The target is a phycobilisome protein.

Target sequence: MNRDDLIRSAGGLAQPQADAAEEFQQKMDALAAELNRQMLQRPDLERLIGPDNQEMMQDNSRNFCRFMSSQFRAYEPVALVETALWVFRAYRAHGFQITYWPAYLDTFAEISRAQLSGKAFGQIYPFLEWLILQIPALVAISDQELAQPLPEDLPHE

Starting minibinder sequence: MKEMKKKIKDLEDTAESLERWGHDFRNGSPDDKYDDDDDEEMDEIIKRMKRSVEDAEEELKLL

All structures and outcomes described here are computed from a structural model, so they are plausible predictions that no measurement has verified.

## Variant 1: position 21

The replacement p.Trp21Tyr, in the binder's first helix, is predicted to be strongly deleterious relative to the starting design, which serves as the template. Trp21 lies against target residues Asn63, Phe64, Phe67, Thr83, Trp86 and Val87, and forms a hydrogen bond with target Tyr91. With tyrosine here, the binder cannot be placed reliably on the target. Tyrosine is also aromatic and can donate a hydrogen bond, but its single ring probably cannot fill this largely hydrophobic site as the indole does. The template keeps Trp21.

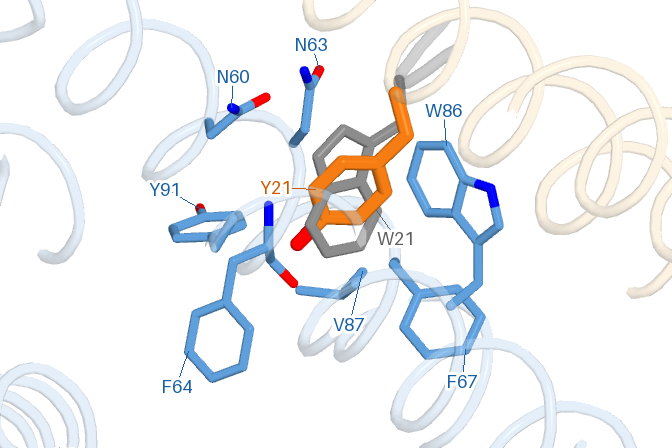
The site of p.Trp21Tyr, with the old side chain in gray, the new one in orange and target residues, including Phe67, Trp86 and Tyr91, in blue. Each close-up shows one of several predicted models, with close polar atoms joined by dashes; only those that persist from model to model count as bonds in the text.

## Variant 2: positions 14 and 29

Combining p.Thr14His with p.Ser29Gln gives a variant that scores far below the template. Thr14, in the first helix, touches target Phe67 and hydrogen-bonds to target Ser70 and Gln71. Ser29, in the binder's loop, hydrogen-bonds to target His94. Both new side chains are larger and may not suit these short-range polar interactions. The model finds no dependable binding arrangement, however, and the two effects cannot be separated. Neither replacement is kept.

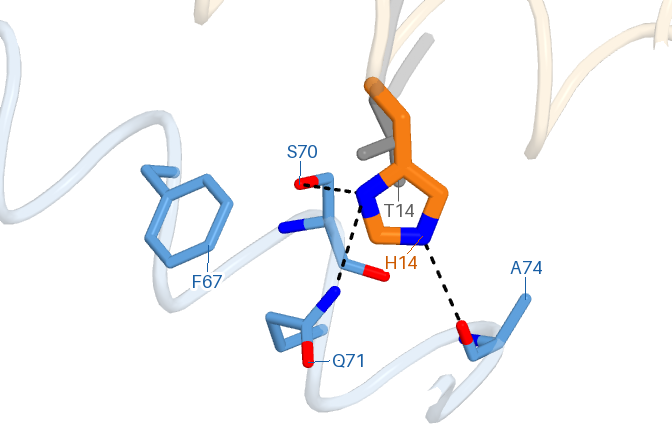
The replacement p.Thr14His beside target Phe67, Ser70, Gln71 and Ala74.

## Variant 3: position 11

With p.Leu11Ala, the modelled interface deteriorates sharply. Leu11 extends from the first helix to Ala74 and Glu76 in a target loop, whereas the alanine variant has no well-defined position on the target. A methyl group presumably cannot supply the packing that leucine provides, even though alanine is well suited to a helix. Leu11 stays.

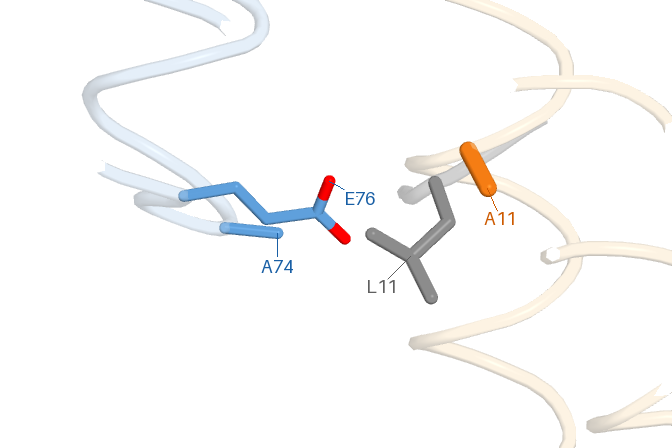
The replacement p.Leu11Ala with target Ala74 and Glu76.

## Variant 4: positions 14 and 33

The pair p.Thr14Gln and p.Lys33Ser is predicted to be highly deleterious. In the template, the loop residue Lys33 rests against target His94 and hydrogen-bonds to its backbone, while Thr14 bonds to target Ser70 and Gln71. The variant's placement is too uncertain to show new contacts. Both variants that enlarge position 14 fare badly, which suggests a preference for compact threonine, although each carries a second replacement. The template is unchanged.

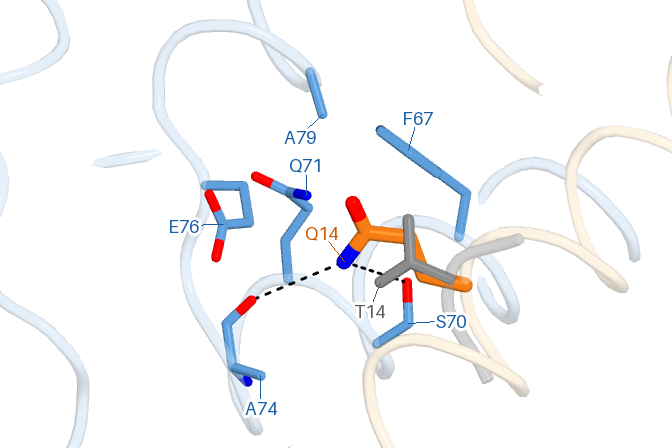
The replacement p.Thr14Gln among target residues including Phe67, Ser70 and Gln71.

## Variant 5: positions 11 and 29

When p.Leu11Ala is joined by p.Ser29Asn, the design scores far below the template and is set aside. It gives up the leucine that meets target Ala74 and Glu76 and the serine that bonds to target His94, and no reliable complex emerges. Since p.Leu11Ala alone is enough to cause a large decline, the result says little about asparagine, except that it does not rescue the design.

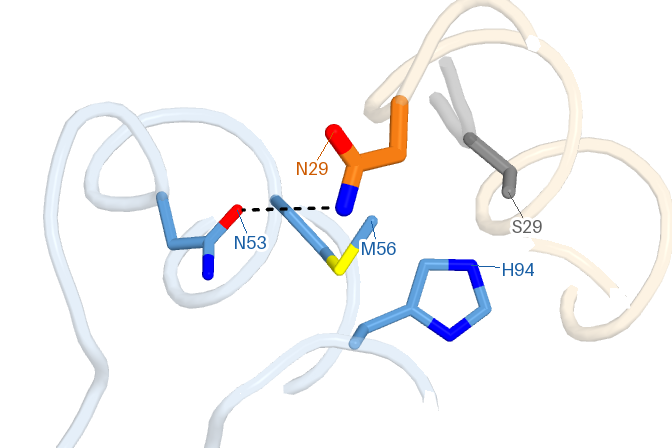
The replacement p.Ser29Asn near target Asn53, Met56 and His94.

## Variant 6: positions 24 and 25

Introducing p.Asp24Ile and p.Phe25Tyr into the first helix makes the modelled interface deteriorate markedly. Asp24 lies near the like-charged target Asp59, but also hydrogen-bonds to target Asn63. Ile24 removes both the charge and the bond, and instead lies against target Met56 and Asp59. Tyr25 retains the phenylalanine's contacts with target Met56, Trp86, Ala90, Tyr91 and His94, and adds a hydrogen bond to target Asn60.

The effects extend further. Binder Ser29 and Lys33 stop packing against target His94, and binder Tyr34 takes over from Asp38 against target Ala90. The lost hydrogen bond, the cost of burying a hydroxyl or the altered loop contacts could each outweigh the gains. Neither replacement is carried forward.

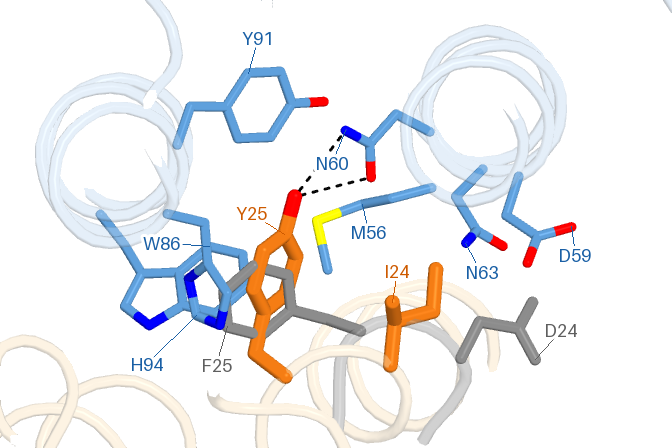
The replacements p.Asp24Ile and p.Phe25Tyr with target residues including Met56, Asp59, Asn60 and Asn63.

## Variant 7: positions 20 and 21

Together, p.Arg20Asn and p.Trp21Met are predicted to be severely deleterious. Arg20, in the first helix, contacts target Arg66, so a neutral residue might relieve repulsion there. Methionine, however, offers only a flexible chain where Trp21 presents a broad, rigid ring to target Phe64, Phe67 and Trp86. The model gives no trustworthy bound structure. In view of p.Trp21Tyr, losing the indole is the likelier cause. The template retains both original residues.

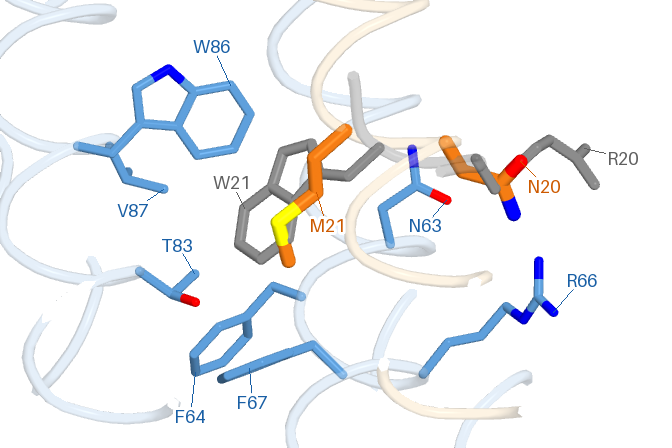
The replacements p.Arg20Asn and p.Trp21Met with target residues including Arg66, Phe67 and Trp86.

## Variant 8: positions 10 and 48

A variant carrying p.Asp10Ala and p.Arg48Lys scores above the template. In the first helix, Ala10 gives up the aspartate's salt bridge to target Arg73, but still touches that residue and now also meets target Ala74. In the second helix, Lys48 preserves the arginine's salt bridge to target Glu82 and adds packing against it. Elsewhere, binder Lys33 loses its packing against target His94.

Closer packing and alanine's greater helix propensity may more than repay the lost salt bridge, although neither replacement can be credited alone. This variant becomes the template.

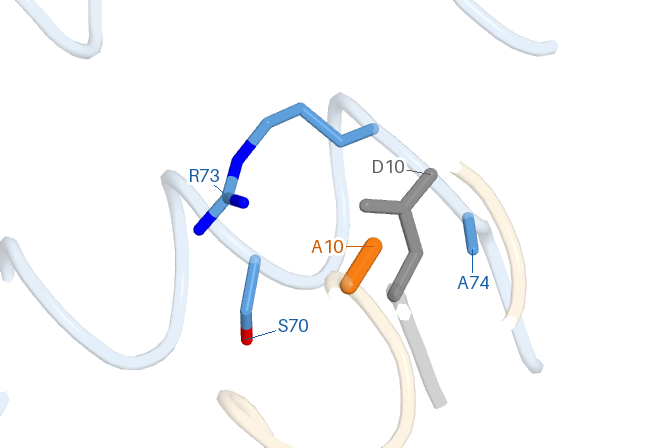
The replacement p.Asp10Ala beside target Ser70, Arg73 and Ala74.

## Variant 9: position 38

The replacement p.Asp38Ile, in the second helix, is predicted to be beneficial. In the current template, Asp38 makes a backbone hydrogen bond to target Trp86 and a salt bridge with target Arg89. Isoleucine keeps the backbone bond and exchanges the salt bridge for packing against target Trp86 and Ala90. Covering this nonpolar patch is probably worth more than an ion pair that must compete with water. Ile38 joins Ala10 and Lys48 in the template.

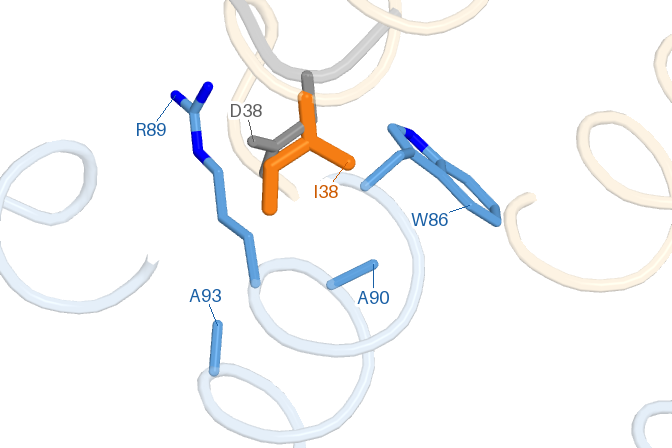
The replacement p.Asp38Ile with target Trp86, Arg89, Ala90 and Ala93.

## Variant 10: positions 17 and 20

With p.Ser17Ala and p.Arg20Gln, the design scores about level with the template. Ala17 sits against target Arg66 and Phe67 just as serine does, so the hydroxyl appears dispensable at this first-helix position. Gln20 removes the positive charge beside target Arg66, but only grazes that residue and target Asn63. Reduced repulsion and reduced packing may cancel. The pair is not adopted.

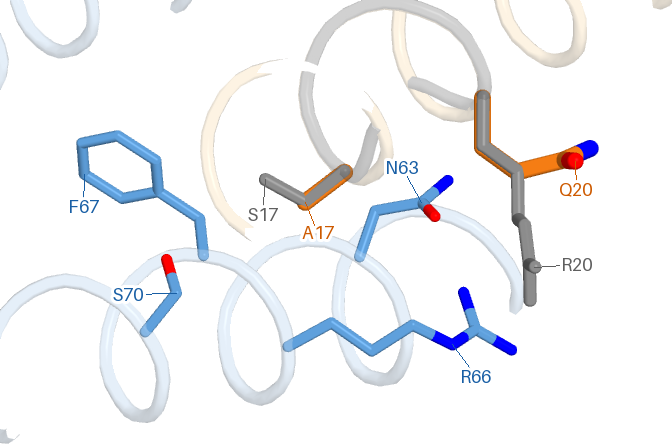
The replacements p.Ser17Ala and p.Arg20Gln with target Asn63, Arg66, Phe67 and Ser70.

## Variant 11: position 33

The charge reversal p.Lys33Glu is predicted to be neutral. In this template, Lys33 only brushes target His94, and Glu33 makes no persistent contact with the target. A loop side chain so peripheral to the interface can apparently carry either charge. The template keeps lysine.

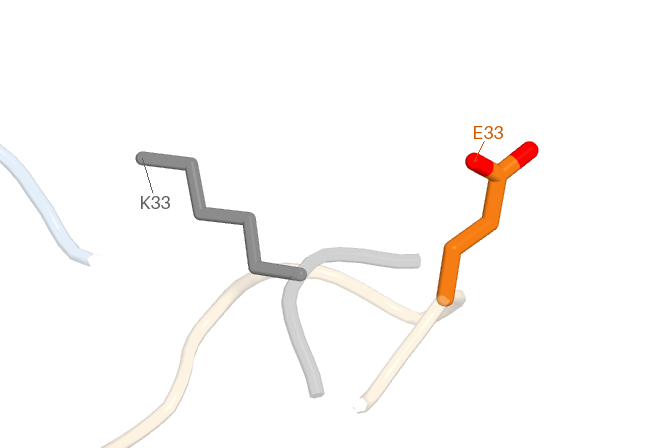
The site of p.Lys33Glu, with the old binder superimposed on the new pose and no target residue near enough to draw.

## Variant 12: position 21

After p.Trp21His, the modelled interface deteriorates greatly. Histidine keeps an aromatic ring and an NH group, but is smaller and more polar than tryptophan, and the binder no longer has a credible placement. It probably cannot both cover target Phe64, Phe67 and Val87 and reach target Tyr91. As with tyrosine and methionine, reproducing part of tryptophan's chemistry appears insufficient. Trp21 is retained.

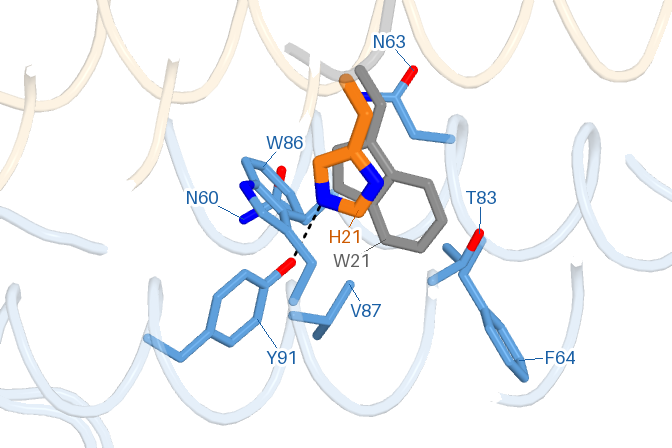
The replacement p.Trp21His among target residues including Phe64, Trp86, Val87 and Tyr91.

## Variant 13: positions 21 and 33

The combination of p.Trp21His and p.Lys33Glu scores far below the template. Its bound arrangement is again uncertain. The single replacements point to position 21 as the cause: removing the indole from the target's aromatic site is damaging by itself, whereas changing the lysine near target His94 is neutral. The variant is discarded.

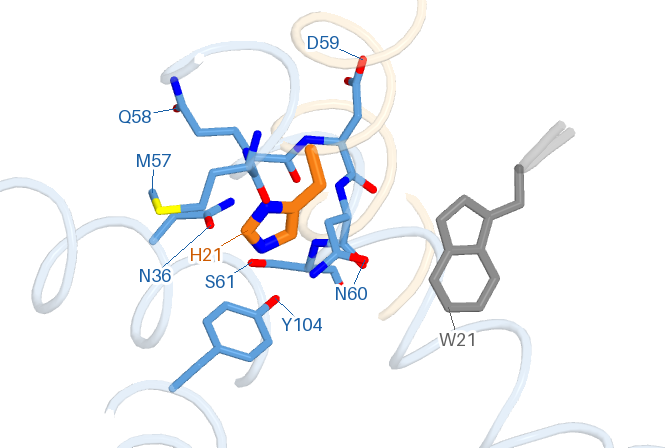
The p.Trp21His site with the variant superimposed on the earlier design's pose, showing target residues including Met57, Gln58, Asp59 and Asn60.

## Variant 14: positions 10 and 17

The replacements p.Ala10Tyr and p.Ser17Val are predicted to be strongly deleterious as a pair. Their immediate partners are unchanged, with Tyr10 against target Arg73 and Ala74, and Val17 against target Arg66 and Phe67. Along the same binder helix, however, Leu11 loses target Ala74, Thr14 loses its hydrogen bond to target Gln71, and Asp24 no longer packs against target Asp59. A new contact between binder Asp37 and target Leu150 does not compensate. Extra bulk at one or both positions may shift the helix away from its best fit. The template stands.

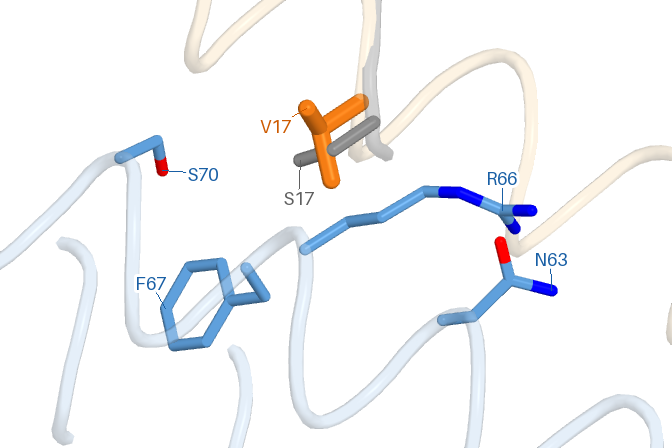
The replacement p.Ser17Val beside target Asn63, Arg66, Phe67 and Ser70.

## Variant 15: positions 28 and 33

With p.Gly28Asn and p.Lys33Glu, the modelled interface neither improves nor deteriorates appreciably. Gly28, at the end of the first helix, has only marginal contact with target Met56 and His94. Asn28 settles against Met56 and hydrogen-bonds to target Asp59, while Glu33 loses the lysine's faint contact with His94. The contacts do not explain why the added interactions bring no gain. Neither replacement is kept.

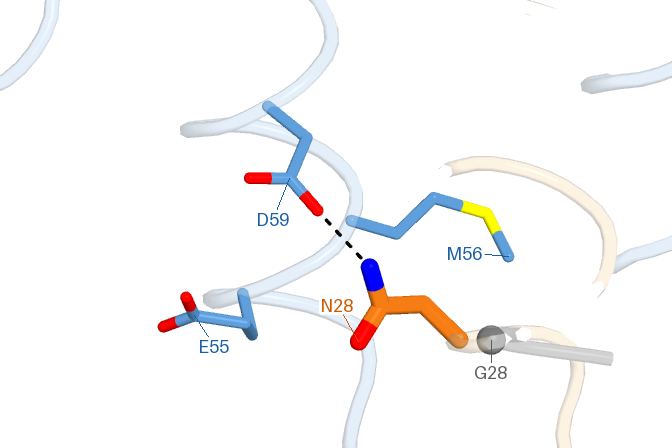
The replacement p.Gly28Asn with target Glu55, Met56 and Asp59.

## Variant 16: positions 29 and 33

The loop replacements p.Ser29Val and p.Lys33Glu are together predicted to be neutral. Val29 substitutes packing against target His94 for the serine's hydrogen bond, and Glu33, like lysine, scarcely reaches that residue. A histidine ring offers both polar edges and a flat face, so the two kinds of contact may be of similar value. The template remains as it is.

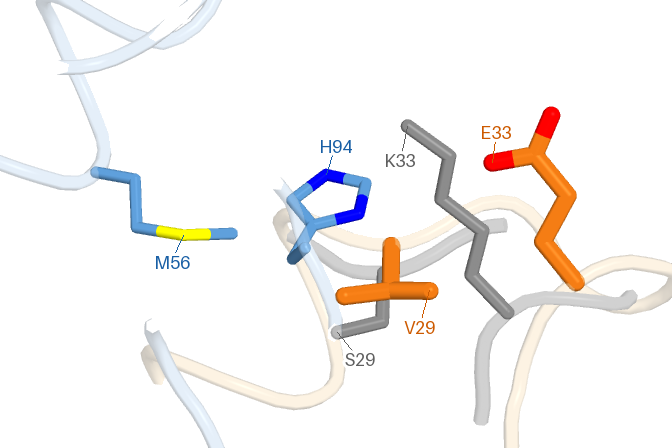
The replacements p.Ser29Val and p.Lys33Glu with target Met56 and His94.

## The resulting design

The best design overall is variant 9, which carries p.Asp10Ala, p.Asp38Ile and p.Arg48Lys. It scores far above the starting design, and its interface is predicted with confidence.

Final sequence: MKEMKKKIKALEDTAESLERWGHDFRNGSPDDKYDDDIDEEMDEIIKKMKRSVEDAEEELKLL

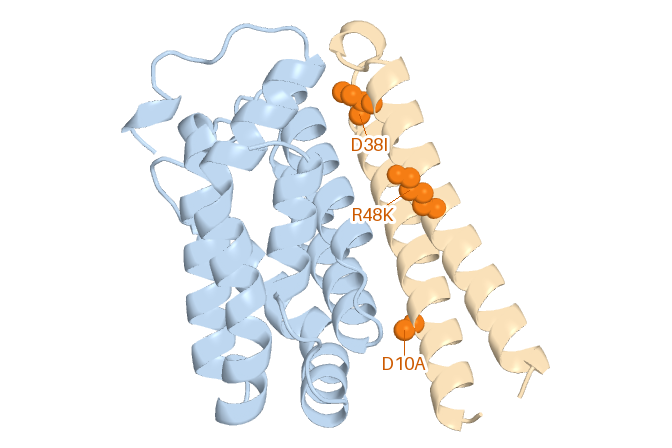
The whole final complex, with the target in pale blue, the binder in pale orange and the side chains that differ from the start as orange spheres.

Against this target, the predictions favor a binder whose first helix places tryptophan at position 21, among target Phe64, Phe67 and Trp86, and leucine at position 11, against the target loop at Ala74 and Glu76. Single replacements support both choices. Paired replacements suggest, less directly, keeping compact, polar Thr14, hydrogen-bonding Asp24 and nonpolar, aromatic Phe25, together with small residues at positions 10 and 17.

On the second helix, the predictions favor hydrophobic isoleucine at position 38, against target Trp86 and Ala90. The best design also surrounds that tryptophan with binder Met42 and Ile45, and pairs binder Glu41 and Lys48 with target Arg89 and Glu82, respectively, although these positions are not tested individually. Binder positions 20, 28, 29 and 33 appear more tolerant, each accepting a replacement in a neutral variant.

The changes to avoid are smaller side chains at positions 11 and 21 and, more tentatively, added bulk at positions 10, 14 and 17. An extra hydrogen bond or salt bridge does not by itself promise stronger predicted binding, which seems to depend more on preserving the close fit of the first helix and covering the target's nonpolar surface.